A protein surface that mixes opposite charges with exposed backbone and a few greasy spots poses an awkward problem. A binder has to cover the nonpolar parts without stranding a charged group away from water or a partner. This site, on N-(5'-phosphoribosyl)anthranilate isomerase from Pseudooctadecabacter, was such a surface, and the binder was a 112-residue nanobody. None of these binders was made or assayed; all structures and effects on binding are computed predictions.

The target sequence: MTYQITAPRTRVHGNMWLHQIFQCRAAETGGIIKRQLHDVEKEVGLGVLIHEVKRRNFRLLRTNAHVIIICDPGPIRVLV

The starting nanobody: EVQLVESGGGLVQAGGSLRLSCVASGITLDTYLAAWYRQPPGNERDWVATIRPSGTDYADSVKGRFTVSRDNAKNTLYLQMNSLEPEDTATYYCWDNKHQIWGQGTLVTVSS

Predicted starting complex, target first:
Amino acid sequence: MTYQITAPRTRVHGNMWLHQIFQCRAAETGGIIKRQLHDVEKEVGLGVLIHEVKRRNFRLLRTNAHVIIICDPGPIRVLV
Amino acid sequence: EVQLVESGGGLVQAGGSLRLSCVASGITLDTYLAAWYRQPPGNERDWVATIRPSGTDYADSVKGRFTVSRDNAKNTLYLQMNSLEPEDTATYYCWDNKHQIWGQGTLVTVSS
Repeated sequence: MTYQITAPRTRVHGNMWLHQIFQCRAAETGGIIKRQLHDVEKEVGLGVLIHEVKRRNFRLLRTNAHVIIICDPGPIRVLV
Repeated sequence: EVQLVESGGGLVQAGGSLRLSCVASGITLDTYLAAWYRQPPGNERDWVATIRPSGTDYADSVKGRFTVSRDNAKNTLYLQMNSLEPEDTATYYCWDNKHQIWGQGTLVTVSS
């Protein structure tokens, strides 16, 4: 869920922020993207991020403070 | 028009082989990361194999039986499927990571 603030003229939030985190070499090459959980919740909410990560065939991990987006297909194997 | 087109599917008996092709048009296939997925009837789409310059990776269920490869000059991704089992029955899709696009799929049916 996103919204725009338009009076007075302001930046578009939510969708712009979400799009921008995927405009990187990591998303293109199968790397890893890390963001603060606080920023995710502030800009778009975790549910919106989950939906977008699934749409891209990426995976999402979460710690207490961060989200980690795995842009590489295939299984994640926890070794420790 | 930008598209990926899979072909080579069909009906085959268990133990048989098929080679699938995925030809890209309107784009150059991602030379870093490309993949095959499959969707068994009535189920979600599952990852099958990935190819990148550093090598290939396979789902445990197909390891040793399937080989992914590509021919960049022909803009084509391949999946060689050997020792096919009924559980391999699915629609197979190629996926291009850079452009975030799927092919239309090619059906593989493995009869016992």

Residues are numbered sequentially along each chain, without an antibody numbering scheme. In the starting model, the binder's L33 and W47 lay against the target's P73, with W47 extending over G74 and P75. The binder's R52 and D60 formed salt bridges with the target's D72 and R77, respectively. Its W95 and W102 rested on the target's N57, and its Q100 on R56. Each candidate carried substitutions in the binder and was compared with the reference, the best design up to that point.

The first candidate, N97→S in CDR3, was predicted to be neutral. Asparagine had hydrogen-bonded to the backbone of the target's A27 and E28, and the shorter serine kept only the A27 bond. The binder's L33 gained a backbone hydrogen bond with E28 and packing against T29 and D72, which may have offset the loss. The starting design remained the reference.

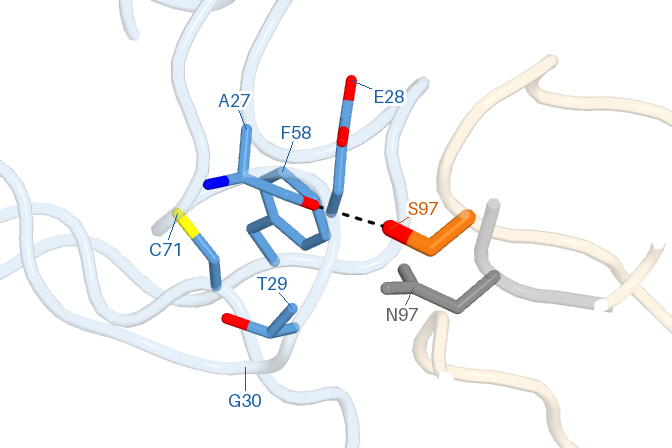
N97→S beside target residues A27, E28 and T29, with the old side chain gray, the new one orange and the target blue. Each close-up shows one of several predicted models, with close polar atoms joined by dashes; a bond that most other predictions lack is treated as absent in the text.

Pairing R52→F in CDR2 with Q100→D in CDR3 was predicted to weaken binding severely. No reliable bound arrangement emerged. Phenylalanine could not replace the salt bridge to the target's D72, and aspartate shortened and charged a side chain that had rested on the target's R56. Either could have been responsible, and both were dropped.

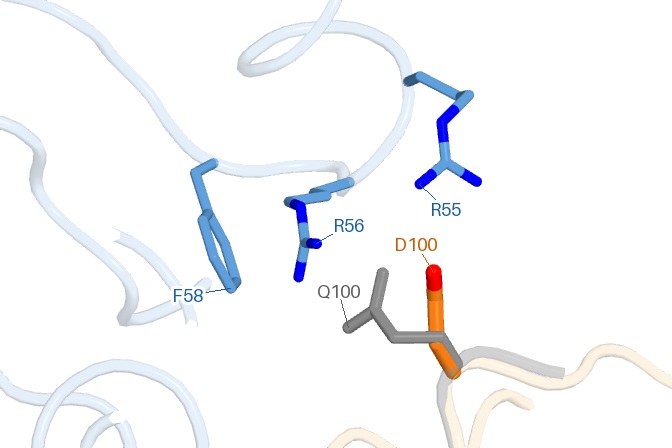
Q100→D laid onto the earlier design's pose, near target residues R55, R56 and F58.

With T50→V in CDR2, the modelled interaction got stronger. Threonine had only grazed the target's P73, whereas valine packed against it. The two are nearly the same size, but valine has a methyl in place of the hydroxyl, probably a better match for proline's hydrocarbon ring. The binder's Y37, P53 and N97 also gained packing on the target's N57, T29 and F58, respectively, though N97 lost its bond to E28. This became the reference.

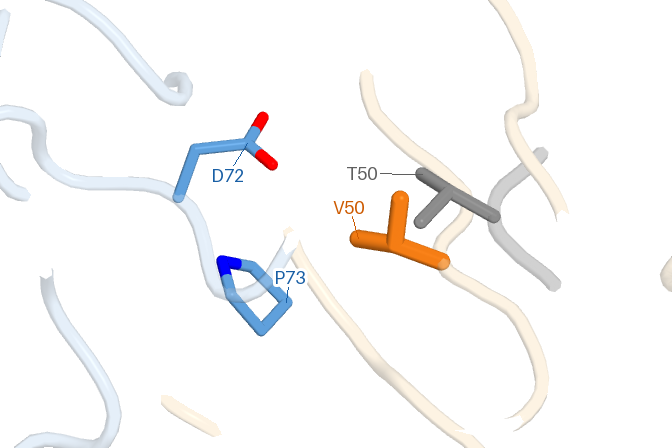
T50→V next to target residues D72 and P73.

Y32→K in CDR1 left predicted binding essentially unchanged. Tyrosine had lain across the target's E28 and T29; lysine kept the E28 packing and added a salt bridge there, but gave up T29. The binder's Y37 also gained a hydrogen bond to N57, and W95 reached F58. Gains and losses apparently cancelled, so Y32 stayed.

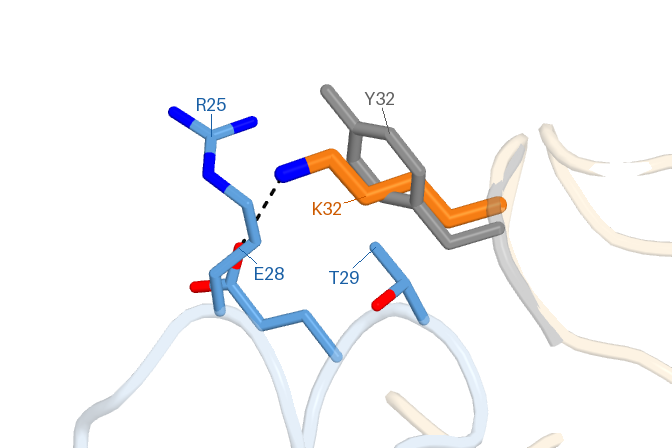
Y32→K with target residues R25, E28 and T29.

The candidate combining R52→L and W95→Q came out far behind in the prediction. Arginine had both packed and paired with the target's D72, while the CDR3 tryptophan had covered the target's R56 and N57. Removing a charge and a broad ring together left the model without a dependable pose, and the cost could not be divided between them.

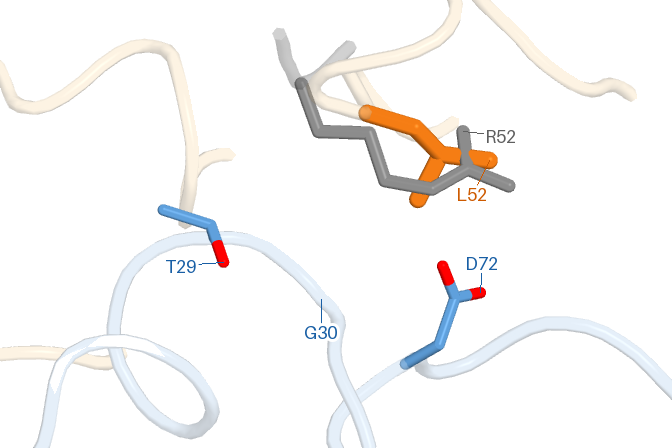
R52→L laid onto the earlier design's pose, near target residues T29, G30 and D72.

V50→Y was predicted to be strongly deleterious. Valine had fitted against the target's P73, but with tyrosine no convincing complex formed. A spot that accommodated threonine and favored valine probably lacked room for an aromatic ring, and valine was kept.

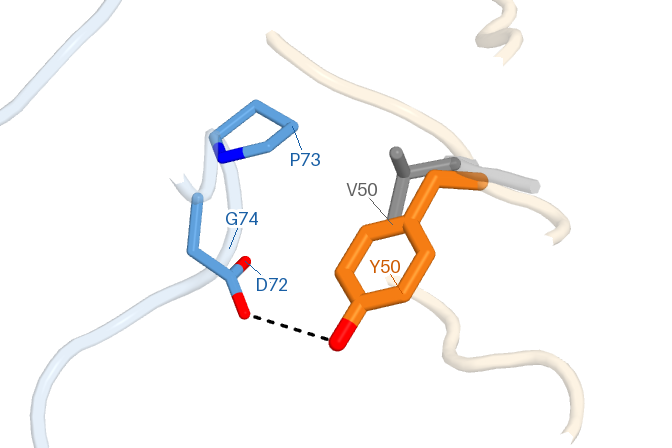
V50→Y beside target residues D72, P73 and G74.

L33→K in CDR1 sharply diminished predicted binding. In this reference, leucine only brushed the target's E28 to G30 and C71 to P73, yet the lysine variant could not be placed with confidence. Those light contacts hardly explained so large an effect. One possibility is that a charge was costly in the enclosed space between the two target segments.

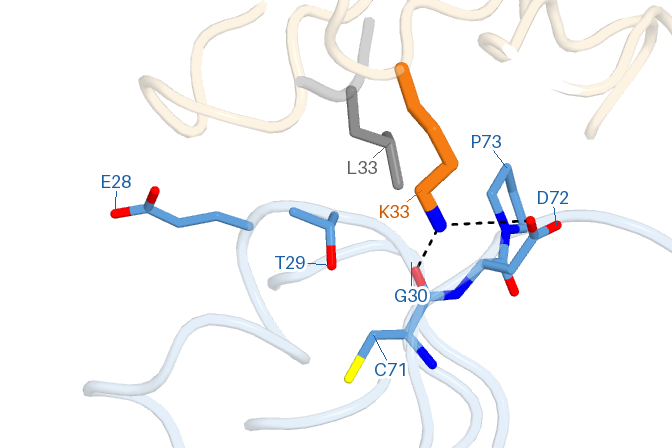
L33→K among target residues E28, T29, G30, C71, D72 and P73.

Two CDR3 substitutions, N97→F and K98→R, were together predicted to boost binding. Asparagine had bonded to the target's A27 backbone and touched F58; phenylalanine gave up the bond and spread across N57, F58 and P73. Lysine had no consistent partner, while arginine formed a salt bridge with the target's E28. The binder's L33 also settled on G30, and Q100 hydrogen-bonded to R55. Broader packing and the new ion pair were both plausible contributors, and both substitutions entered the reference.

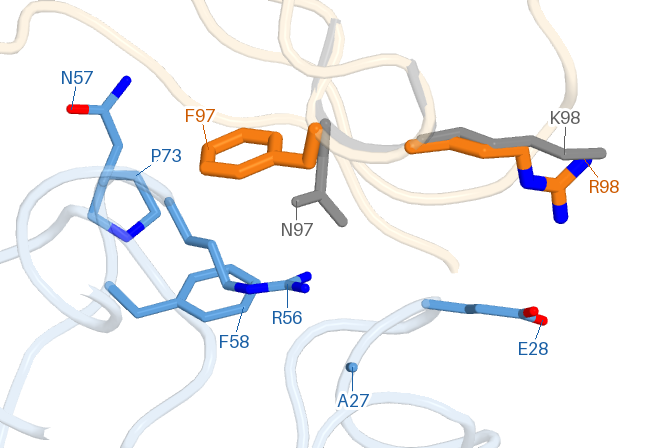
N97→F and K98→R with target residues A27, E28, N57, F58 and P73.

L33→S put the next candidate far behind in the prediction. Leucine had by then been packing against the target's E28, G30 and F58, and serine yielded no trustworthy pose. Since serine is uncharged, the result suggested that leucine's nonpolar bulk mattered in itself.

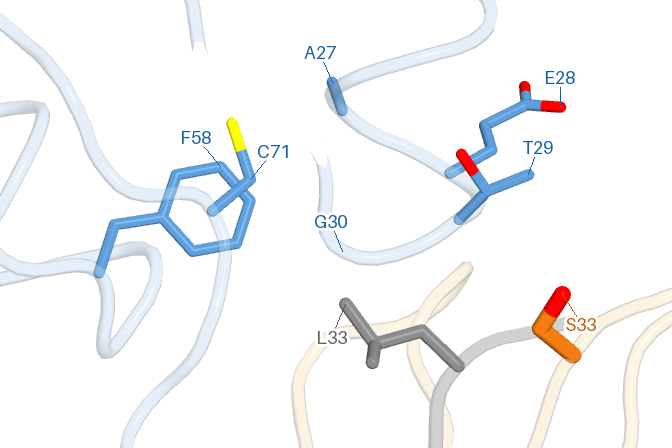
L33→S near target residues E28, G30 and F58.

When P53→Y in CDR2 was combined with F97→W, the modelled interaction became much weaker. Proline had sat against the target's T29, and phenylalanine against N57, F58 and P73. With both enlarged, the binder found no well-defined position. Crowding or a change in CDR2 shape could have been the cause, and neither substitution was retained.

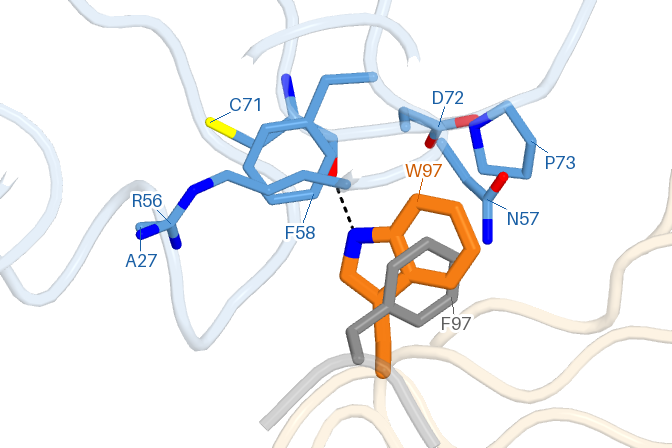
F97→W near target residues N57, F58 and P73.

On its own, Q100→D was predicted to weaken binding drastically. Glutamine had hydrogen-bonded to the target's R55 and packed on R56, while aspartate gave no credible complex. An acid beside arginines looks attractive on paper, but aspartate is shorter and harder to strip of water, and it may have paid that price without reaching a partner.

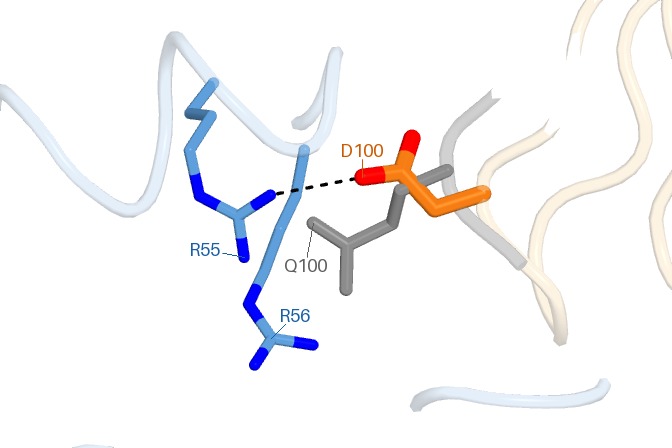
Q100→D beside target residues R55 and R56.

Q100→K also came out behind in the prediction, by a smaller margin. Lysine packed along the target's R55 and R56, but lost the hydrogen bond and brought a positive charge close to R56. Taken with aspartate, this suggested that the position suited a fairly long, neutral hydrogen-bonding group. Glutamine stayed.

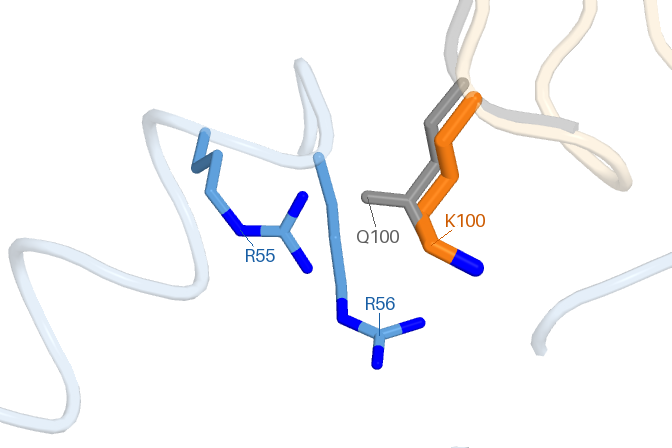
Q100→K beside target residues R55 and R56.

The combination of P53→E and R98→K was predicted to be deleterious. Glutamate gave up proline's packing on the target's T29 and made only glancing contact with R25. Lysine, as before, found no lasting partner, so the salt bridge to the target's E28 disappeared. Either loss could have accounted for the result, and the reference stood.

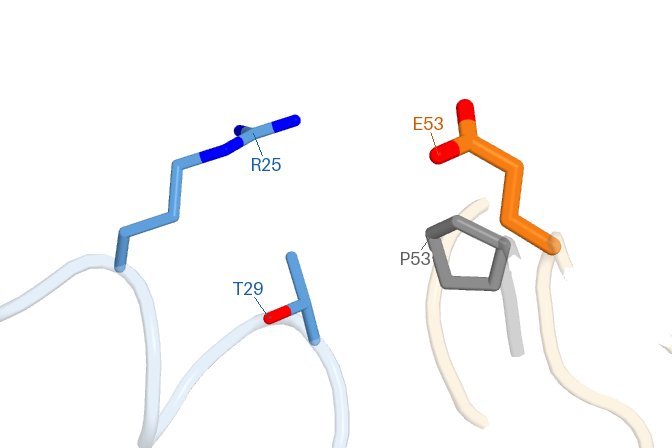
P53→E near target residues R25 and T29.

D30→N in CDR1 was predicted to strengthen binding. Aspartate had made no stable contact, whereas asparagine hydrogen-bonded to the target's E28. The amide keeps nearly the same shape while removing a negative charge and supplying a hydrogen-bond donor, which likely made it a better neighbor for glutamate. This candidate became the reference.

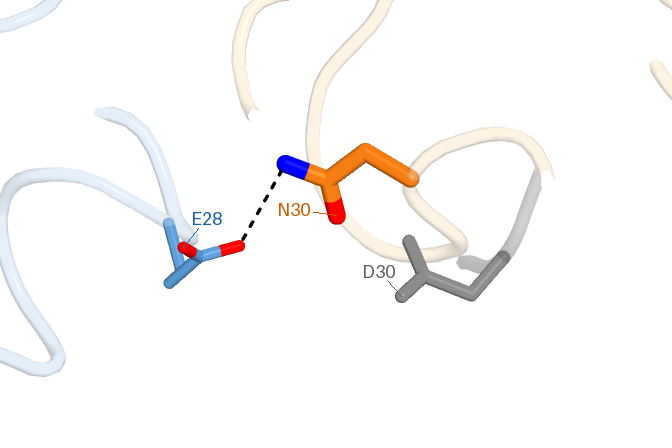
D30→N beside the target's E28, with the old binder laid onto the new pose.

L33→D was predicted to diminish binding greatly. Leucine had been covering the target's E28, T29, G30 and F58, and with aspartate the model settled on no reliable pose. Like lysine and serine, it put a polar group where a hydrocarbon seemed to be needed, and its charge may also have repelled E28.

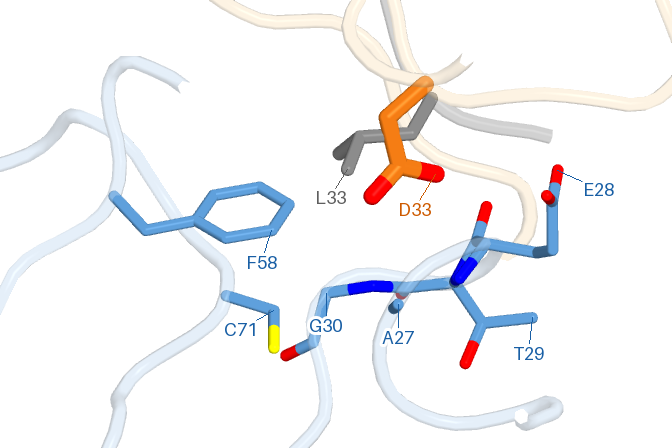
L33→D laid onto the earlier design's pose, near target residues E28, T29, G30 and F58.

With F97→W alone, the modelled interaction got weaker. Tryptophan kept phenylalanine's contacts with the target's N57, F58 and P73, and even added a hydrogen bond to the R56 backbone. However, the binder's N30 lost its bond to E28, and Q100 its packing on R56. The larger ring probably nudged the interface out of register, so phenylalanine stayed.

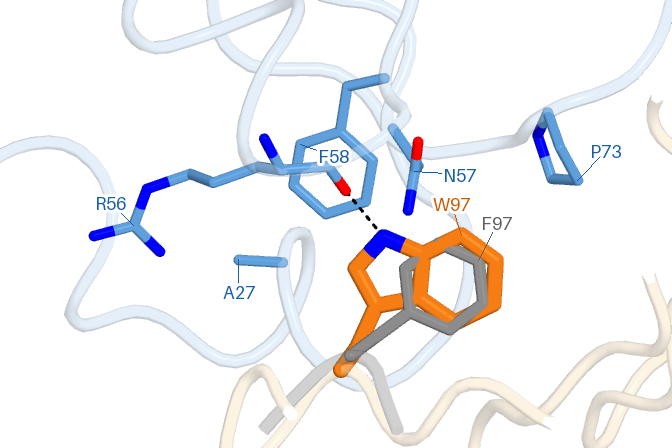
F97→W with target residues R56, N57, F58 and P73.

A candidate carrying N30→S and F97→Y fell behind in the prediction. Serine did not maintain asparagine's hydrogen bond to the target's E28. Tyrosine preserved the ring's packing and added a bond to the target's N57 backbone, but the binder's L33 slipped off E28. The loosened hold on E28 was a plausible cause, though neither substitution could be singled out.

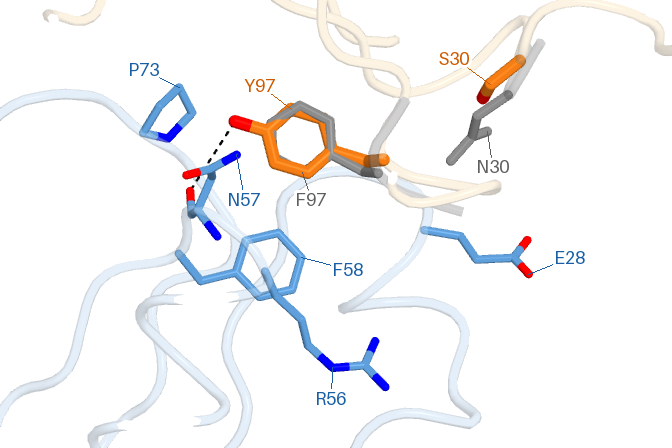
F97→Y and N30→S with target residues E28, N57, F58 and P73.

L33→I together with F97→S was predicted to be highly deleterious. Isoleucine kept the target's T29 and touched P73, but let go of E28, G30 and F58. Serine exchanged phenylalanine's packing for a hydrogen bond to the E28 backbone. The binder's N30 and Y32 also lost their contacts with E28, and P53 its contact with T29. Serine had been tolerated in place of asparagine, but here it displaced a ring, so isoleucine's share of the damage remained unclear.

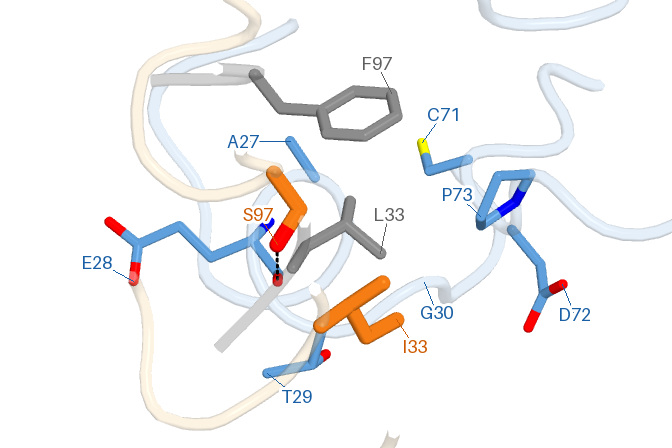
L33→I and F97→S near target residues E28, T29, G30 and P73.

Y32→P was predicted to weaken binding. Proline still touched the target's E28 but not T29, and the binder's N30 and L33 lost their own E28 contacts. Lysine had also given up T29, with no net penalty, so proline's rigid backbone may have distorted CDR1, with no salt bridge to compensate. The reference was unchanged.

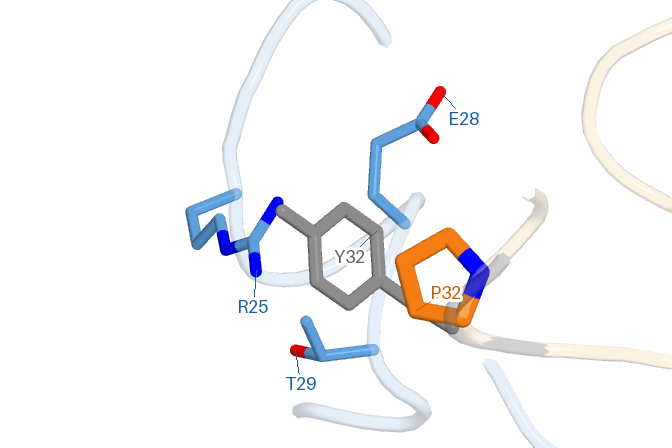
Y32→P with target residues R25, E28 and T29.

The best design overall carried D30→N, T50→V, N97→F and K98→R. It came out far ahead of the start in the prediction, with a confidently modelled interface.

Its sequence: EVQLVESGGGLVQAGGSLRLSCVASGITLNTYLAAWYRQPPGNERDWVAVIRPSGTDYADSVKGRFTVSRDNAKNTLYLQMNSLEPEDTATYYCWDFRHQIWGQGTLVTVSS

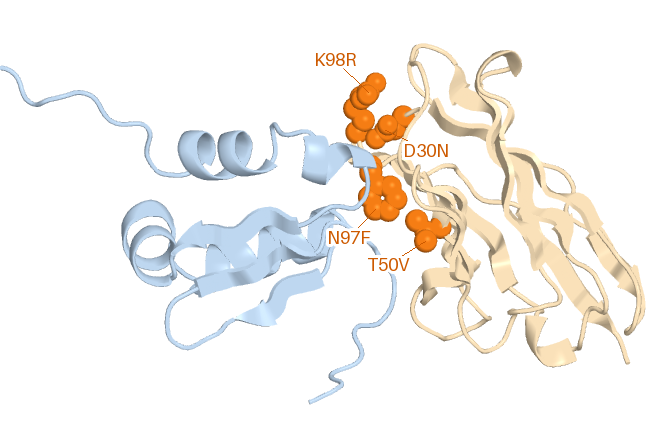
The whole final complex, with the target pale blue, the binder pale orange and side chains that differ from the start as orange spheres.

For this target, the predictions favored closely fitted nonpolar packing surrounded by well-placed polar partners. The packing came from binder leucine 33 against the target's E28 to G30 and F58, compact valine 50 against P73, and phenylalanine 97 across N57, F58 and P73. The target's E28 suited a neutral donor at binder position 30, tyrosine or lysine at 32, and apparently arginine at 98, while its R55 and R56 suited a neutral glutamine at 100.

The favored design also kept the binder's R52 and D60 salt bridges to D72 and R77, P53 on T29, W47 over P73 to P75, and Y37, W95 and W102 around N57, although none of these was tested alone. The predictions argued against polar or charged residues at 33, a bulky ring at 50, tryptophan at 97, proline at 32, and aspartate or lysine at 100. An extra hydrogen bond or salt bridge was no guarantee of a predicted gain when it came at the expense of other contacts.